Designing a nanobody against 4a-hydroxytetrahydrobiopterin dehydratase

Target, from Pseudomonadota: MSFDMSDELQGWERRDKPPTLYRRFSFERYAQTRAFLDALSVLCDEFKRHPQNISFGTTYVNVTLEPADDKVFASQDETFAARISALAEQGK

Starting nanobody, numbered sequentially along the chain: EVQLVESGGGQVETGGSLRLSCQASGSLSGLSDYAWFRQRPGKEREFVATILFRLFLTTYGSSVKGRFTISRDNAKSTVYLQMNSLKPEDTAVYYCYAGRLTDESWGQGTQVTVSS

All structures and outcomes here come from computational prediction, and none is measured.

Step 1. The starting binder, which has no reliable pose, receives L55V, L57H and T59I in CDR2 and Y97W in CDR3. Should it bind better or worse? Prediction: worse. It still finds no clear placement, so contacts cannot explain the drop, and the starting design stays.

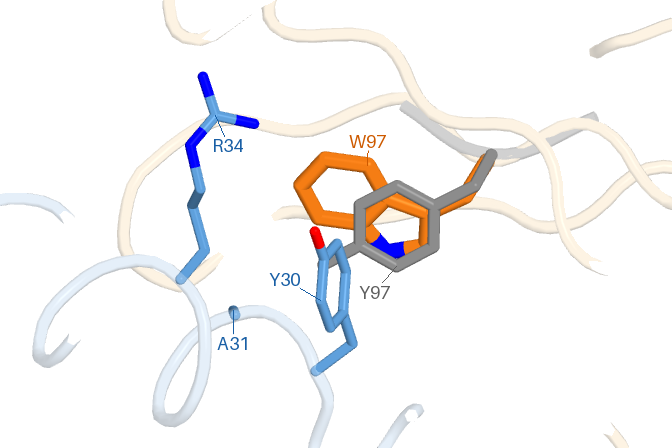
Y97W near target Y30, A31 and R34, with the old binder laid onto the new pose; old side chains are gray, new ones orange and target residues blue. Here and below, any dashes link polar atoms that lie close in one sampled model; some don't hold up in repeat predictions, and the text doesn't count them.

Step 2. L52F changes one CDR2 residue of the unplaced starting binder. Is it worth making for tighter binding? Prediction: yes, the gain is large, and this becomes the current lead. F52 rests against target R34, L37 and D38. The broad ring probably fills this helix surface better than leucine, settling the pose.

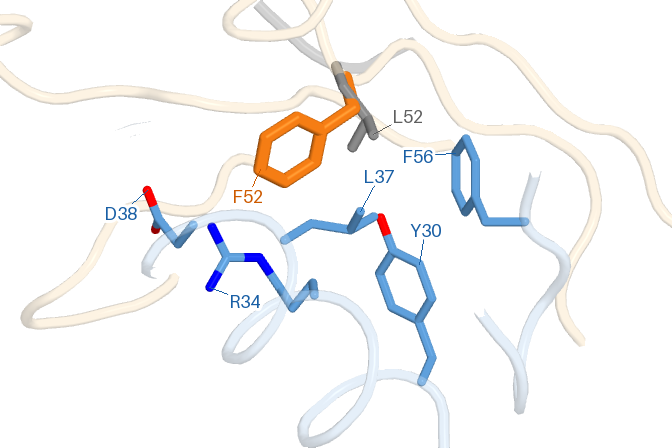
L52F with target Y30, R34, L37, D38 and F56.

Step 3. D33G alters a CDR1 residue that hydrogen-bonds to target Y30 and forms a salt bridge with R34. D103R alters a CDR3 residue without a lasting contact. Does affinity improve? Prediction: no, it drops sharply and the pose becomes uncertain. Removing two negative charges and adding a positive one may be unfavorable near target R34. The lead stands.

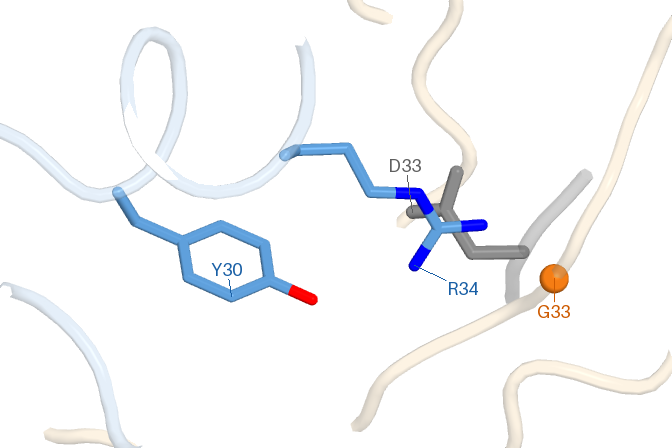
D33G with target Y30 and R34.

Step 4. The changes are L31F, T58I and T59H. Binder L31 makes no regular contact, T58 grazes target F56, and T59 lies against that residue and hydrogen-bonds to its backbone. Would this mature affinity? Prediction: no, it erodes it, and the lead is kept. H59 preserves the bond and reaches target G57, while F31 and I58 make no lasting contact. These contacts do not explain the loss.

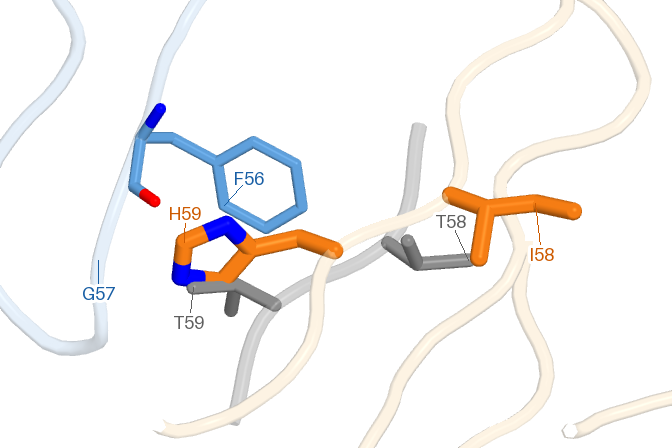
T59H and T58I with target F56 and G57.

Step 5. T58F and T59H change the same two threonines beside target F56, and Y97Q replaces a tyrosine that touches target Y30 and hydrogen-bonds to R34. What affinity change is expected? Prediction: an increase, so all three carry forward. H59 again reaches target G57, while F58 and Q97 make only light contact. Binder F52 trades target D38 for F56, and L101 gains A39. Better seating may be responsible, but H59 also appeared in step 4 and cannot take the credit alone.

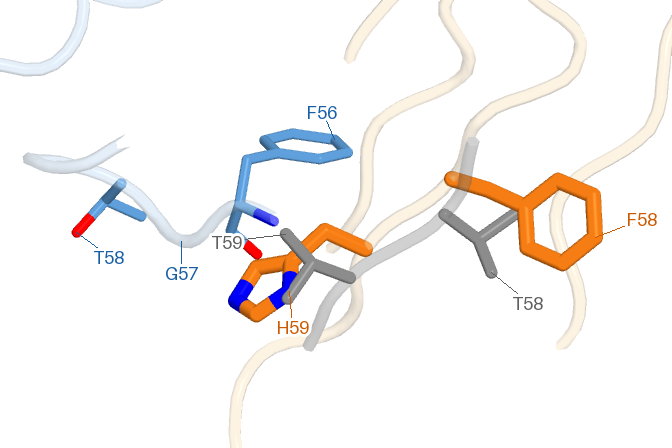
T59H and T58F with target F56, G57 and T58.

Step 6. Next come F52V, L57F and L101G. Binder F52 contacts target R34, L37 and F56; L57 contacts I54 and F56; and L101 contacts D38 and A39, with a backbone hydrogen bond to D38. Should binding be stronger or weaker? Prediction: much weaker, with no dependable pose, so the lead holds. Shrinking F52 is a plausible cause given step 2, though crowding by F57 could contribute.

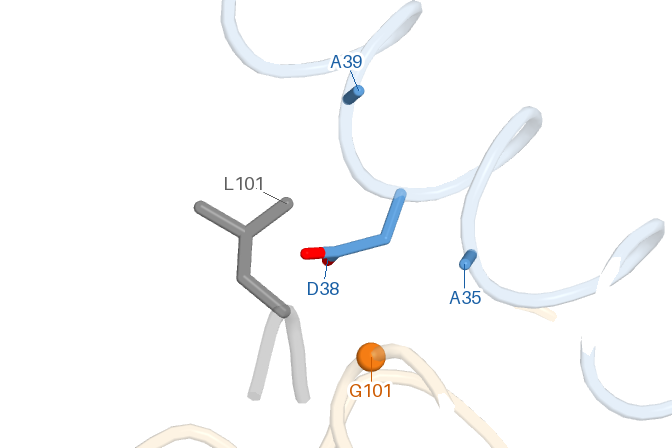
L101G with target A35, D38 and A39.

Step 7. S32R replaces a serine hydrogen-bonded to target D38. A35P, F58Y and D103G replace residues that brush target Y30, F56 and R34, respectively. Is this variant worth synthesizing? Prediction: no, it probably binds far worse, and it is dropped. No clear pose remains. Arginine may be too long for the serine's place, and proline may distort the binder's strand.

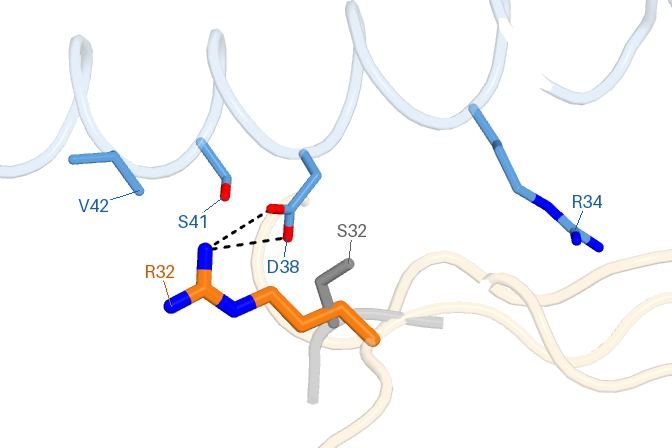
S32R with target R34, D38, S41 and V42.

Step 8. G30N and G99A replace two binder glycines, the first without a regular contact and the second just touching target R34. Do they improve affinity? Prediction: no, it falls steeply, and the lead remains. The binder loses its defined placement. One loop or both may need glycine's small size or backbone freedom in this design.

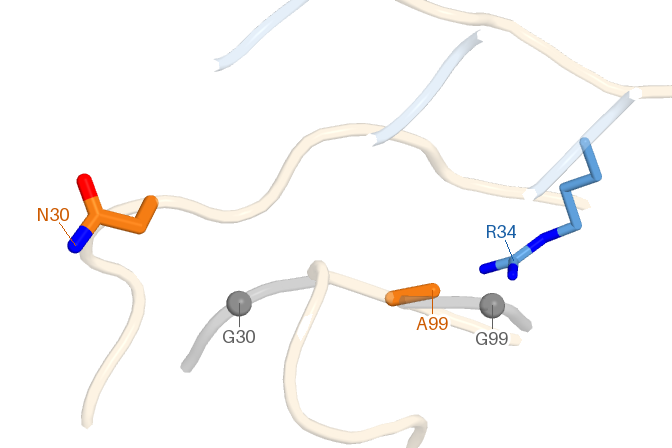
G99A and G30N with target R34.

Step 9. This variant combines L31F, F58I, L101G and T102L. Binder L31 and T102 have no lasting contacts, F58 skims target F56, and L101 lies on D38 and A39. Is the set affinity-maturing? Prediction: yes, and it becomes the current lead. G101 hydrogen-bonds through its backbone to target R34 and D38. L102 covers A31, Q32 and A35 and adds a backbone bond to R34. CDR3 seems to fit the helix more closely, perhaps offsetting the lost salt bridge from binder D33, while F31 and I58 add no contacts.

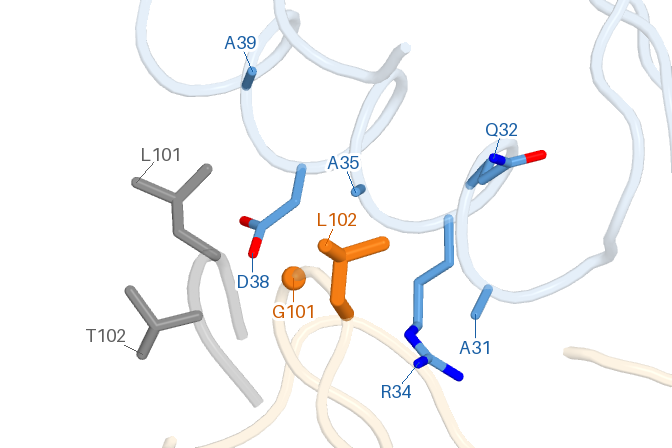
L101G and T102L with target A31, Q32, R34, A35, D38 and A39.

Step 10. D33G returns, paired with F53L. Binder D33 now hydrogen-bonds to target Y30 and leans on R34, while F53 has no regular partner. How is affinity expected to change? Prediction: it increases, and both changes are kept. The G33 backbone bonds to target D38, the G99 backbone bonds to R34, and binder E104 forms a salt bridge with R29, although G101 and L102 lose some contacts. Unlike in step 3, the D33 salt bridge is already gone and D103 is retained, which may make glycine affordable.

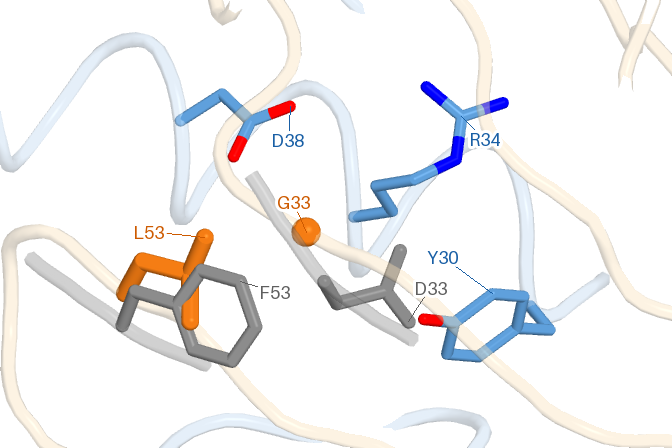
D33G and F53L with target Y30, R34 and D38.

Step 11. The changes are F52T, L55Q, I58W and L102T. Binder F52 sits on target R34, L37 and F56, and L55 on L37, L40, S41 and I54. I58 grazes target F56, and L102 touches Q32. Should this bind more or less tightly? Prediction: far less tightly, so the lead stays. T52 keeps only target L37 and Q55 only S41, while W58 and T102 keep their predecessors' contacts. Polar side chains probably cover this hydrophobic patch poorly.

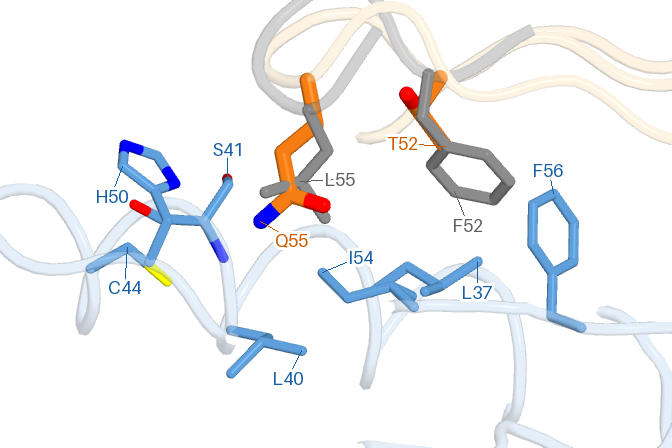
L55Q and F52T with target L37, L40, I54 and F56.

Step 12. F52L, I58R and L102F revisit three of those positions, and R54K replaces an arginine that touches target S41 and forms a salt bridge with D45. Is this worth making? Prediction: no, binding looks much weaker, and the lead is unchanged. L52 keeps the same neighbors, R58 still grazes target F56, and F102 adds A31 and A35. However, K54 loses the salt bridge, and binder E104 loses its own with R29. Those losses and the smaller side chain at 52 may outweigh the added packing.

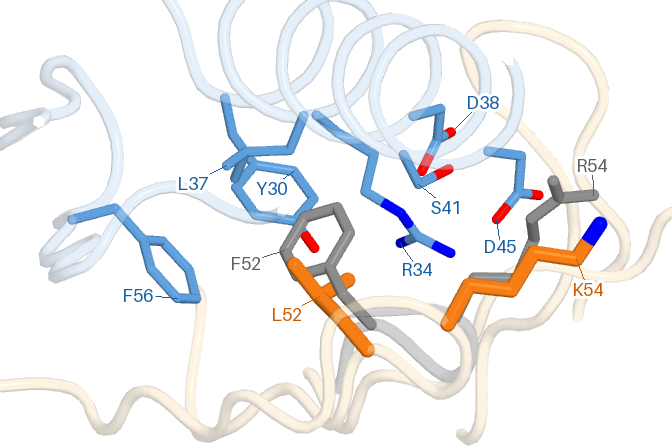
F52L and R54K with target R34, L37, S41, D45 and F56.

Step 13. Now come A35V, I58P, H59I and L102Y. Binder A35 rests on target Y30, I58 brushes F56, H59 bonds to the F56 backbone and touches G57, and L102 meets Q32. Does affinity rise? Prediction: no, it drops heavily, with no trustworthy pose, and the lead stands. Proline may disturb the strand that meets the target, and valine may crowd target Y30.

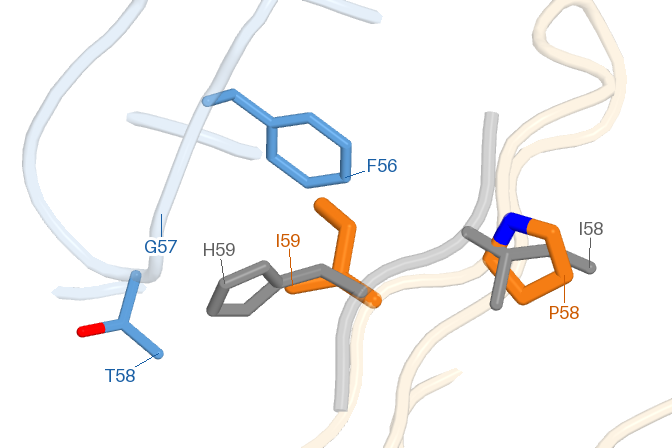
H59I and I58P with target F56, G57 and T58, with the variant laid onto the earlier design's pose.

Step 14. L28I, G30S and Y34L alter CDR1, and F56G alters CDR2. Of the old residues, only Y34 reaches the target, lightly at Y30. Would these changes mature affinity? Prediction: yes, giving a new lead. None of the new residues makes a lasting contact, but binder F31 gains a backbone hydrogen bond to target S41, while L55 leaves I54. The benefit is probably indirect, through loop shape.

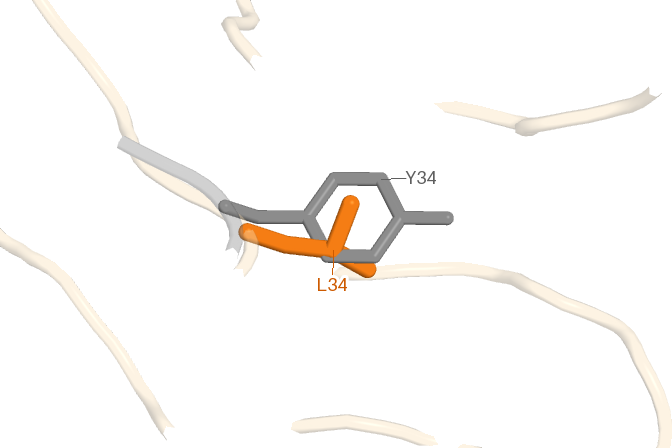
Y34L, with no target residue close enough to draw.

Step 15. The changes are F31Y, A35E and L57M. Binder F31 lies on target S41, V42 and D45, A35 on Y30, and L57 on I54 and F56. What is the expected effect on affinity? Prediction: a large decrease, with no settled pose, so the lead is retained. Placing a charge in alanine's small space is a likely problem, though the changes cannot be separated.

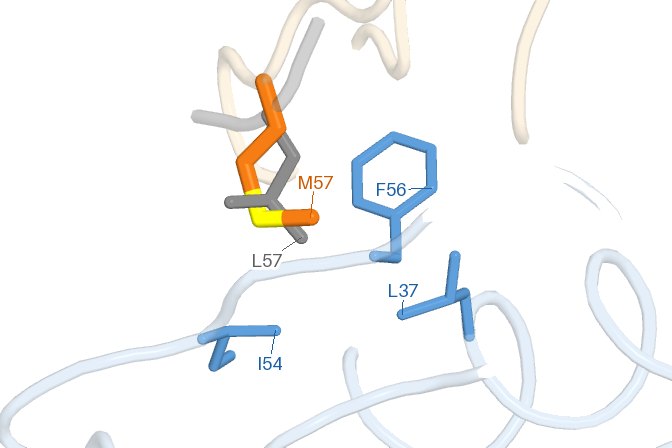
L57M with target L37, I54 and F56.

Step 16. T50E replaces a CDR2 threonine that hydrogen-bonds to target Y30 and nestles against Y30 and F56. Should binding strengthen or weaken? Prediction: it weakens greatly, and the lead stays. E50 keeps the hydrogen bond and gains a salt bridge with target R34, but the pose shifts and binder F31 loses S41 and V42. The longer, charged side chain apparently costs more in overall fit than its salt bridge returns.

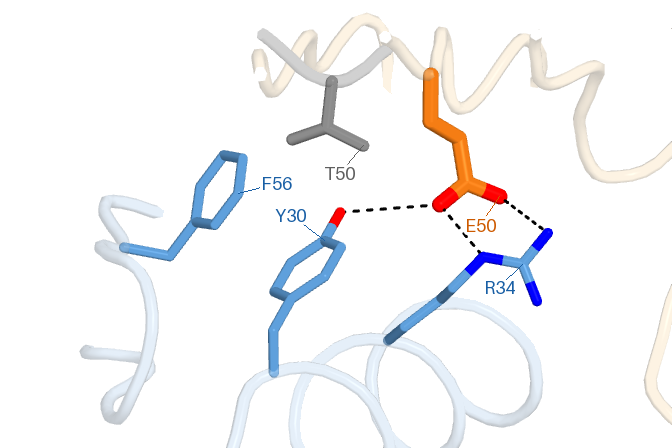
T50E with target Y30, R34 and F56.

The best design comes from step 14 and carries the changes of steps 2, 5, 9, 10 and 14. It has a confidently modelled interface and is predicted to bind far better than the start.

Final sequence: EVQLVESGGGQVETGGSLRLSCQASGSISSFSGLAWFRQRPGKEREFVATIFLRLGLIHYGSSVKGRFTISRDNAKSTVYLQMNSLKPEDTAVYYCQAGRGLDESWGQGTQVTVSS

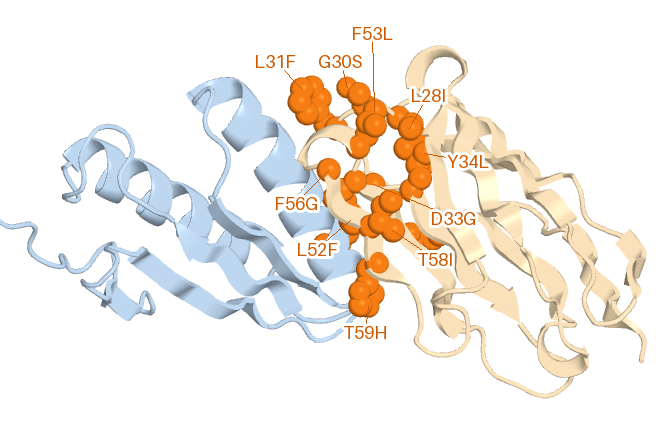
The final complex, with the target pale blue, the binder pale orange and side chains that differ from the start as orange spheres.

The predictions favor hydrophobic cover for target L37, L40, I54 and F56, supplied by binder F52, L55 and L57, with the best evidence for the aromatic ring at 52. Target Y30 suits compact neighbors, binder A35 and T50, alongside framework F37. Binder F31 covers target S41 and V42, H59 bonds to the backbone of target F56, and R54 pairs with target D45. Target R34 and D38 are met by backbone hydrogen bonds, largely from binder glycines 33, 99 and 101, with L102 resting on nearby Q32.

The predictions argue against glutamate at binder position 50 and smaller side chains at 52. Less certainly, since these came in groups, they disfavor a polar residue at 55, lysine at 54, anything larger at 35 or 99, and proline at 58.